The target is a DUF1871 domain-containing protein from Bacillaceae.

Target sequence: MDKTVKLNIELGGILREWDPFAVGSDFYDTESADAIYAVHQLDDADQLAARIKEIYEFSFDAELSFENCRPIAVRLLQVKHHSACEL

Starting nanobody binder, numbered sequentially along its chain: QVQLQESGGGSVQAGGSLTLSCAASGYTSSIRGYGWFRQAPGKENEGVAAIFTRRGRTTYADSVKGRFTISRDNAKDTVYLRMNSLKPEDTAIYYCASADTGKDVKALFDYWGQGTQVTVSS

Here is the predicted structure of the unmutated complex.
Amino acid sequence: MDKTVKLNIELGGILREWDPFAVGSDFYDTESADAIYAVHQLDDADQLAARIKEIYEFSFDAELSFENCRPIAVRLLQVKHHSACEL
Amino acid sequence: QVQLQESGGGSVQAGGSLTLSCAASGYTSSIRGYGWFRQAPGKENEGVAAIFTRRGRTTYADSVKGRFTISRDNAKDTVYLRMNSLKPEDTAIYYCASADTGKDVKALFDYWGQGTQVTVSS
């Protein structure tokens, strides 16, 4: 399996599990795809958290605090950086 | 204060169709989204479908994609769940819920109806 594909599958699983609005893990396919793209563009946890906040708030027209988004951003970057170190 | 009333539940045979309705009343101008949830006996409540009012974003549980459609009638403050190709696994109490504006949310959906039973027999 391609390394990038394996990474994206792991990132997607984390984002599905997160379910920040408690609507169900399946409800975020568009938002999680945009968040995964952001993981590939950003290495700073605060910048990634801000982008994730924008993505999800735009779709659901609801507030999602930076403090809610930052832990998920940290976890996603840990997975990305771990993947880079495995080789 | 929002009140939600579901209707349209009932019994059908597998492969059949039903349409659920959810009428909203009260302070409906603050509603940003509607959801349908279901709870089968002995199982946790699960999301089925949602629609968000500003952009019309719809989203569905994987188990119902291609079979169920959520839609909204702005003029009537009413949301619908059209359920096609029903399976025994779809048997549950179906709840309508609405999302209010402006919260940093632990749970997006604040107001809930009393539920309507859907039973799908083989």

All structures and binding effects described here are computed predictions, and none has been measured.

## Mutant 1: Arg55

What does tryptophan in place of Arg55, in the binder's CDR2, do?

Prediction: Computed binding is essentially unchanged, so the starting design remains the reference, the best design so far. Both side chains rest against target Phe58, and the aromatic ring finds no additional partner.

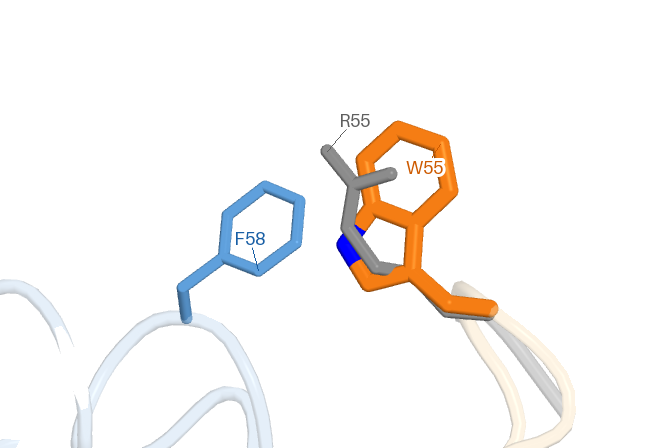
Tryptophan (orange) in place of binder Arg55 (gray), with target Phe58 (blue). Only one of the repeated predictions is pictured each time, with dashes for its possible hydrogen bonds; the discussion ignores those that don't recur across predictions.

## Mutant 2: Arg57

How does tyrosine in place of Arg57 in CDR2 fare?

Prediction: Computed binding goes up sharply, and this mutant becomes the reference. Arginine forms salt bridges with target Asp29 and Glu31, whereas tyrosine hydrogen-bonds to target Glu31 and lies against target Ser59. Nearby, binder Thr59 gains contact with target Phe60, and binder Ala61 takes over from Ala50 against target Phe27. A snug ring with a polar tip seems to suit this site better than a flexible charge.

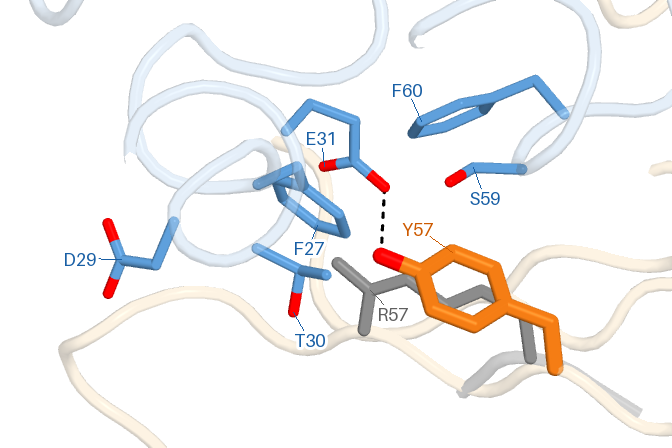
Tyrosine in place of binder Arg57, with target Asp29, Glu31 and Ser59.

## Mutant 3: Leu108

What follows from tyrosine in place of Leu108 in CDR3?

Prediction: The substitution is expected to reduce affinity greatly. Tyrosine touches target Phe21, Val23 and Ala62 and hydrogen-bonds to the backbone of target Phe60. However, leucine's backbone hydrogen bond with target Phe21 disappears, as does its packing against target Phe60. The larger ring may gain its contacts by pushing the loop out of register.

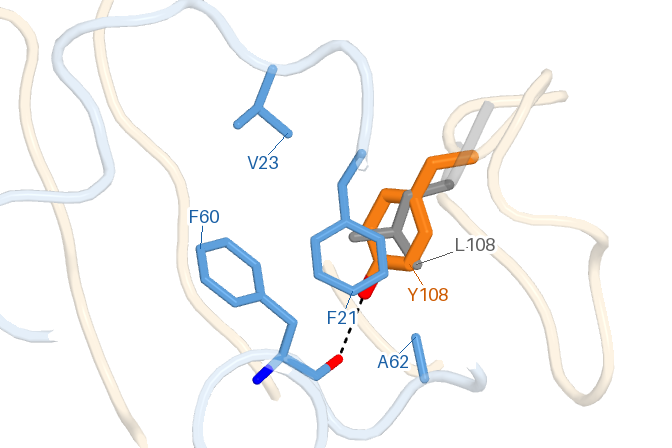
Tyrosine in place of binder Leu108, with target Phe21, Val23, Phe60 and Ala62.

## Mutant 4: Asp104

What happens with proline in place of Asp104 in CDR3?

Prediction: Computed binding goes up, and Pro104 joins Tyr57 in the reference. Aspartate's hydrogen bonds to target Ser65 give way to proline's contacts with target Phe21 and Ala62. Covering these nonpolar residues with a compact ring is probably worth more than polar bonds for which water competes.

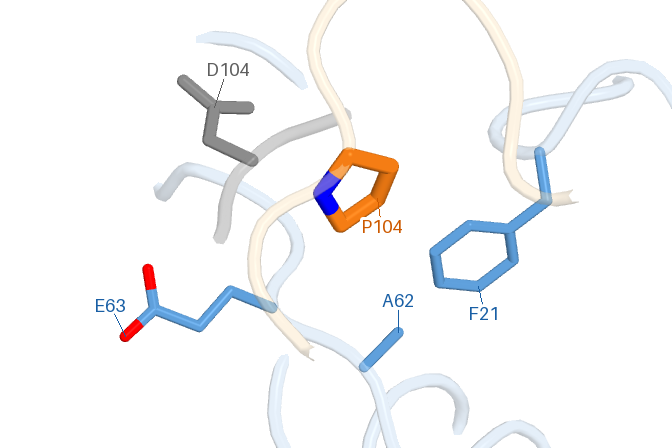
Proline in place of binder Asp104, with target Phe21, Ala62 and Glu63, the earlier binder overlaid on the mutant's pose.

## Mutant 5: Phe52 and Val105

How do isoleucine in place of Phe52 in CDR2 and proline in place of Val105 in CDR3 act together?

Prediction: The pair is expected to reduce affinity substantially. Isoleucine meets target Phe60 as phenylalanine does, and neither residue at binder position 105 has a lasting target contact. Yet binder Gly102 loses its backbone hydrogen bond with target Glu63, and binder Pro104 leaves target Phe21. The added proline may distort CDR3, though this mutant cannot separate the two substitutions.

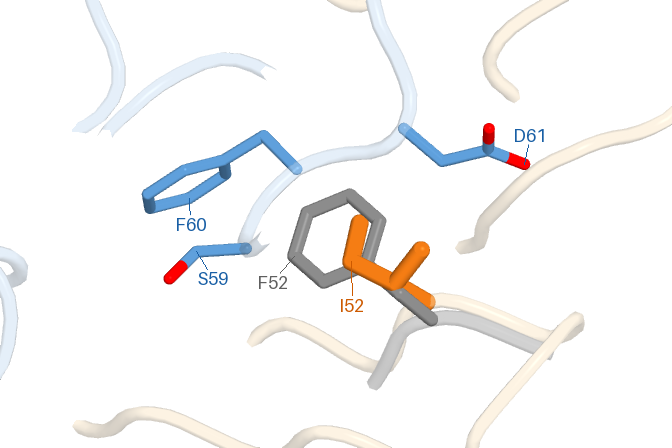
Isoleucine in place of binder Phe52, with target Ser59, Phe60 and Asp61.

## Mutant 6: Tyr57 and Phe109

What about histidine in place of Tyr57 in CDR2, with tryptophan in place of Phe109 in CDR3?

Prediction: Computed binding goes down steeply. In the reference, binder Tyr57 contacts target Thr30, Glu31 and Ser59, while binder Phe109 leans on target Val23. The mutant cannot be placed reliably on the target, so its contacts offer no explanation.

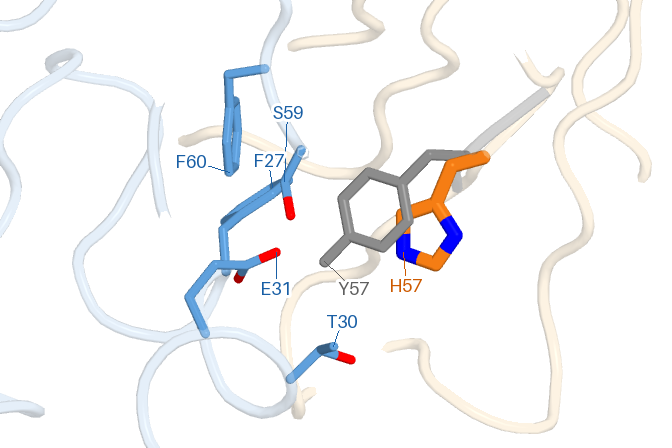
Histidine in place of binder Tyr57, overlaid on the reference pose, with target Thr30, Glu31 and Ser59.

## Mutant 7: Tyr57

What does histidine in place of binder Tyr57 do alone?

Prediction: This too is expected to reduce affinity greatly, even with binder Phe109 intact. Histidine only grazes target Glu31 and Ser59, losing tyrosine's hydrogen bond and close packing. The shorter side chain apparently lacks the reach, so an aromatic ring alone is not enough.

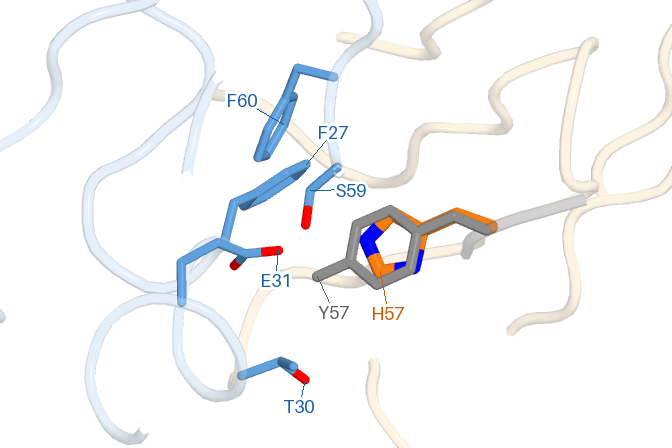
Histidine in place of binder Tyr57, with target Thr30, Glu31 and Ser59.

## Mutant 8: Gly102

How does the binder respond to arginine in place of Gly102 in CDR3?

Prediction: Computed binding holds about level, and the reference keeps glycine. Arginine preserves the backbone hydrogen bond with target Glu63 and adds a salt bridge to target Asp61. The cost of desolvating and ordering a long charged side chain may cancel that gain.

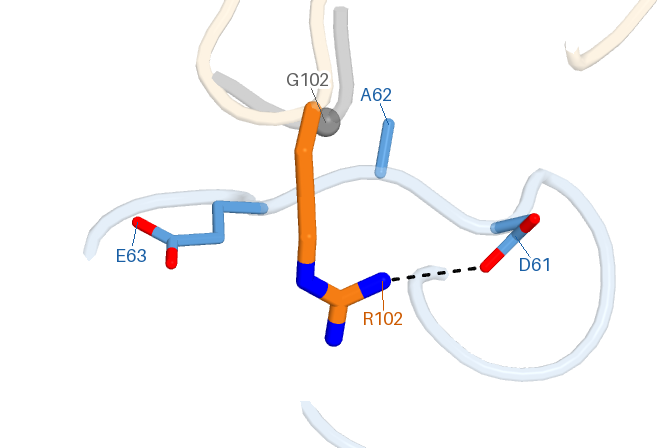
Arginine in place of binder Gly102, with target Asp61, Ala62 and Glu63.

## Mutant 9: Phe52

What is the effect of leucine in place of Phe52 in CDR2?

Prediction: Computed binding goes down by a wide margin. Leucine keeps phenylalanine's contact with target Phe60, but binder Leu108 loses its own contact with that ring. Packing around it may be sensitive to side-chain shape, although the contacts do not fully explain so large a loss.

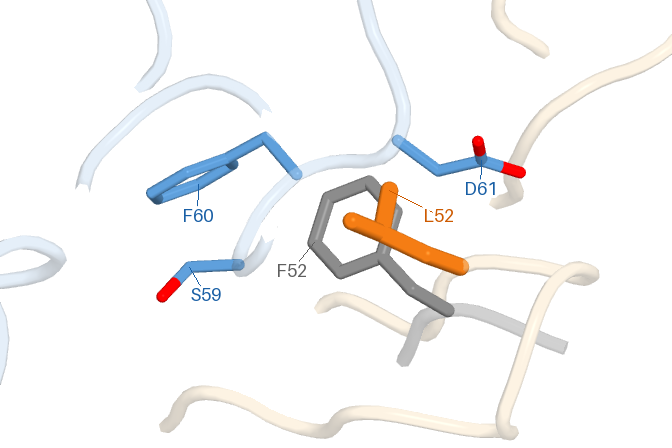
Leucine in place of binder Phe52, with target Ser59, Phe60 and Asp61.

## Mutant 10: Phe52 and Asp100

What results from isoleucine in place of Phe52 in CDR2, now with asparagine in place of Asp100 in CDR3?

Prediction: Together they are expected to enhance affinity, and both enter the reference. Isoleucine stays against target Phe60, while binder position 100 has no stable target contact before or after. Elsewhere, binder framework residue Phe37 reaches target Val23, and binder Tyr57 reaches target Phe60.

The smaller isoleucine may let neighbours settle closer, and removing a negative charge may help near an acidic surface, but neither substitution can be credited alone. Isoleucine is evidently tolerated here, which casts more suspicion on binder Pro105 in mutant 5.

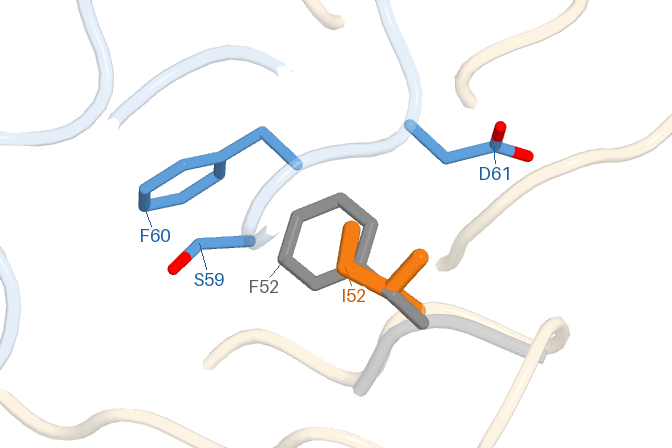
Isoleucine in place of binder Phe52, with target Ser59, Phe60 and Asp61.

## Mutant 11: Pro104

How does arginine in place of Pro104 in CDR3 fare?

Prediction: Computed binding goes down markedly. Proline's packing against target Phe21 and Ala62 vanishes, and arginine finds no lasting partner. Binder Arg32, in CDR1, also loses its salt bridge to target Asp61, while binder Phe37 leaves target Val23 and binder Gly102 loses its bond to target Glu63. A long charged side chain seems ill suited to this nonpolar spot.

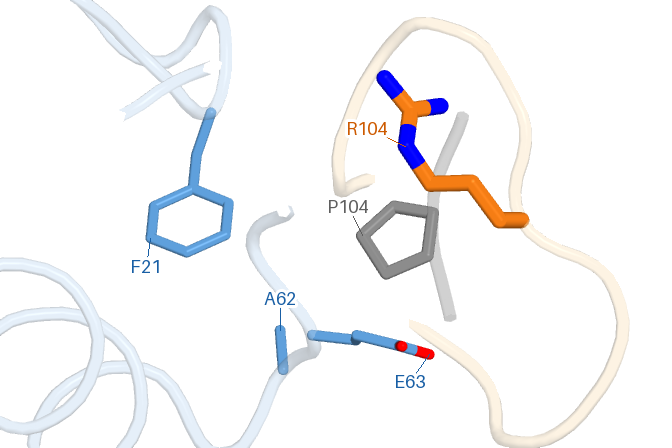
Arginine in place of binder Pro104, with target Phe21, Ala62 and Glu63.

## Mutant 12: Arg54 and Tyr57

What do histidine in place of Arg54 and proline in place of Tyr57, both in CDR2, do?

Prediction: They are expected to reduce affinity severely, and no dependable bound arrangement emerges. Mostly neutral histidine is unlikely to keep arginine's salt bridge to target Asp61, and proline has no hydroxyl to offer target Glu31. Either loss, or a kink in the loop, could be responsible.

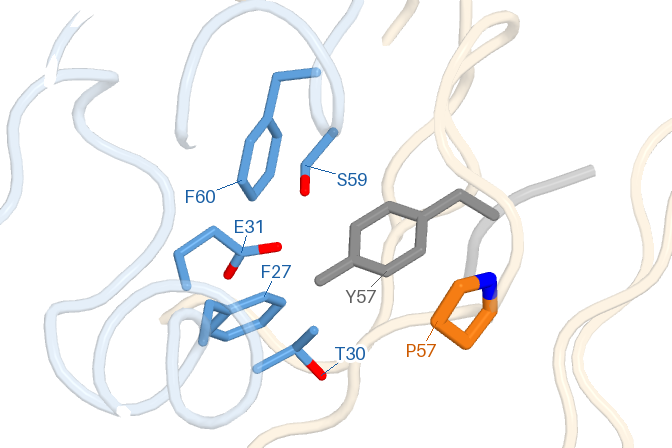
Proline in place of binder Tyr57, overlaid on the reference pose, with target Glu31, Ser59 and Phe60.

## Mutant 13: Gly102

What does arginine in place of Gly102 do now that the binder carries Ile52 and Asn100?

Prediction: This time computed binding goes down sharply. The binder shifts, the backbone hydrogen bond with target Glu63 is lost, and arginine merely brushes target Phe58 and Asp61. Binder Arg32, Lys103 and Pro104 also lose contacts with target Asp61, Glu63 and Phe21, respectively. As comparison with mutant 8 shows, a substitution tolerated in one background can be costly in another.

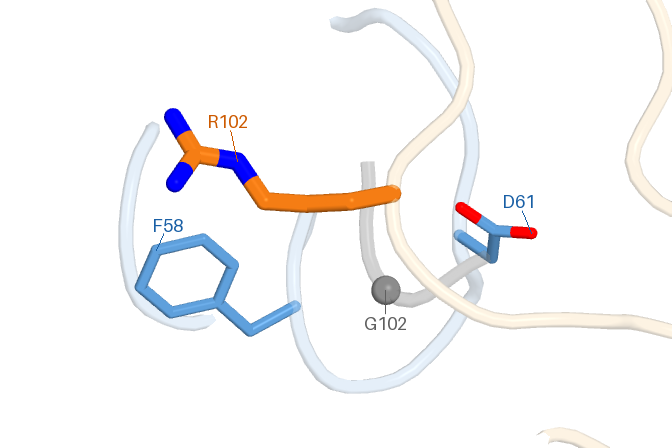
Arginine in place of binder Gly102, with target Phe58 and Asp61, the earlier binder overlaid on the mutant's pose.

## Mutant 14: Arg55

What happens with tyrosine in place of Arg55 in CDR2?

Prediction: Tyrosine is expected to reduce affinity greatly, and the binder's placement becomes uncertain. In this reference, arginine both lies against target Phe58 and hydrogen-bonds to its backbone, which tyrosine may be unable to match. Tryptophan's neutral result in mutant 1 comes from a design without that bond to lose.

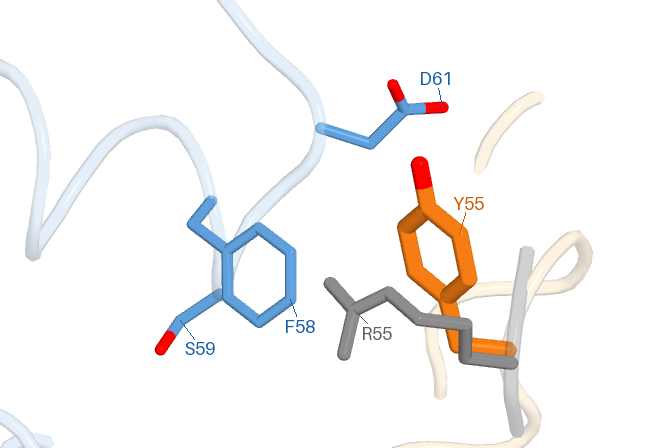
Tyrosine in place of binder Arg55, overlaid on the reference pose, with target Phe58, Ser59 and Asp61.

## Mutant 15: Gly102 and Leu108

How do glutamate in place of Gly102 and proline in place of Leu108 combine in CDR3?

Prediction: Computed binding goes far down, with no trustworthy model of the complex. In the reference, these binder positions form backbone hydrogen bonds with target Glu63 and Phe21, respectively. Glutamate may be repelled by nearby target acids, and proline has no backbone NH to donate, but their effects cannot be told apart.

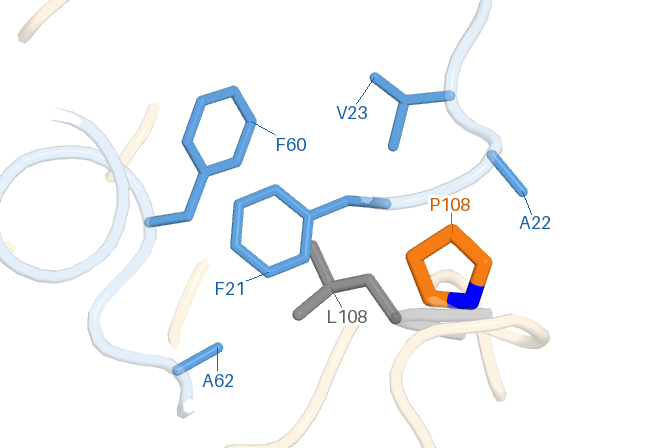
Proline in place of binder Leu108, with target Phe21, Val23 and Phe60.

## Mutant 16: Thr101 and Val105

What follows from proline in place of both Thr101 and Val105 in CDR3?

Prediction: The combination is expected to reduce affinity substantially. Neither position touches the target consistently, before or after, yet binder Gly102 and Lys103 lose contacts with target Glu63, and binder Pro104 leaves target Phe21. The pattern resembles mutant 5, which shares binder Pro105, and suggests that restricting the backbone here misplaces neighbouring residues.

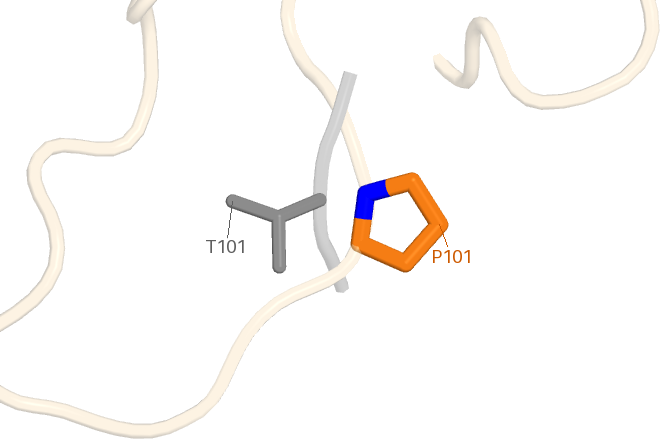
Proline in place of binder Thr101, with no target residue near enough to draw.

## Mutant 17: Lys106

What is the effect of tryptophan in place of Lys106 in CDR3?

Prediction: Computed binding goes down heavily. Lysine only skims target Pro20, Phe21 and Ala22, and the mutant has no reliable bound position, so contacts leave the loss unexplained. The bulky ring might crowd the interface edge or reshape the loop.

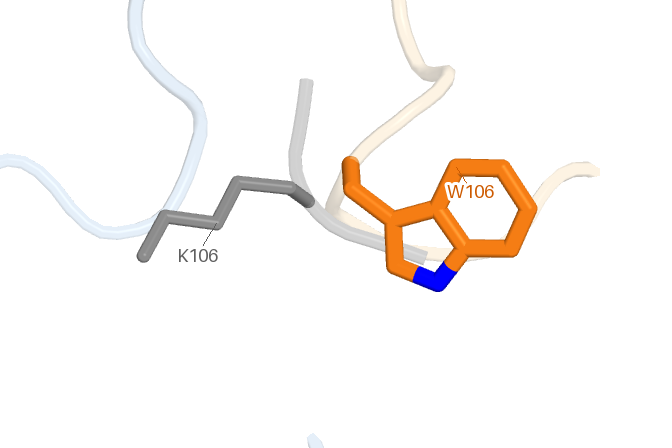
Tryptophan in place of binder Lys106, with no target residue near enough to draw.

## What the predictions favor

The best design overall is mutant 10, with computed binding far above that of the starting binder. It carries isoleucine in place of Phe52, tyrosine in place of Arg57, asparagine in place of Asp100 and proline in place of Asp104.

Final sequence: QVQLQESGGGSVQAGGSLTLSCAASGYTSSIRGYGWFRQAPGKENEGVAAIITRRGYTTYADSVKGRFTISRDNAKDTVYLRMNSLKPEDTAIYYCASANTGKPVKALFDYWGQGTQVTVSS

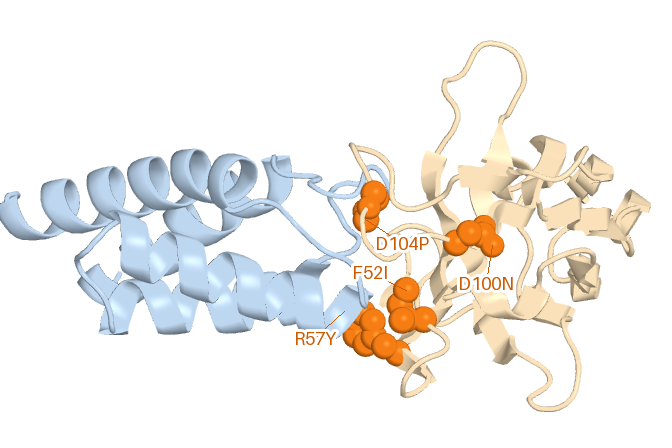
The final complex, with the target pale blue, the binder pale orange and the substituted side chains as orange spheres.

In CDR2, the predictions favor tyrosine at position 57, long enough to hydrogen-bond to target Glu31 while covering target Ser59 and Phe60. At binder position 52, they favor isoleucine against target Phe60 when paired with binder Asn100. Binder Arg32 and Arg54 supply positive charge to target Asp61, and binder Arg55 holds target Phe58.

In CDR3, they favor glycine at 102 and leucine at 108, whose backbones bond to target Glu63 and Phe21, and a compact proline at 104 against target Phe21 and Ala62. Binder Phe37 and Phe109 cover target Val23, binder Thr59 and Ala61 meet target Phe27, and binder Asp62 and Lys65 pair with target Arg16 and Asp29, though none of these six binder positions is tested alone.

The predictions argue against histidine at binder position 57, leucine at 52, tyrosine at 55, arginine at 102 or 104, bulky aromatics at 106 or 108, and the combinations that add further prolines. Overall, they favor close nonpolar packing that leaves the backbone hydrogen bonds intact.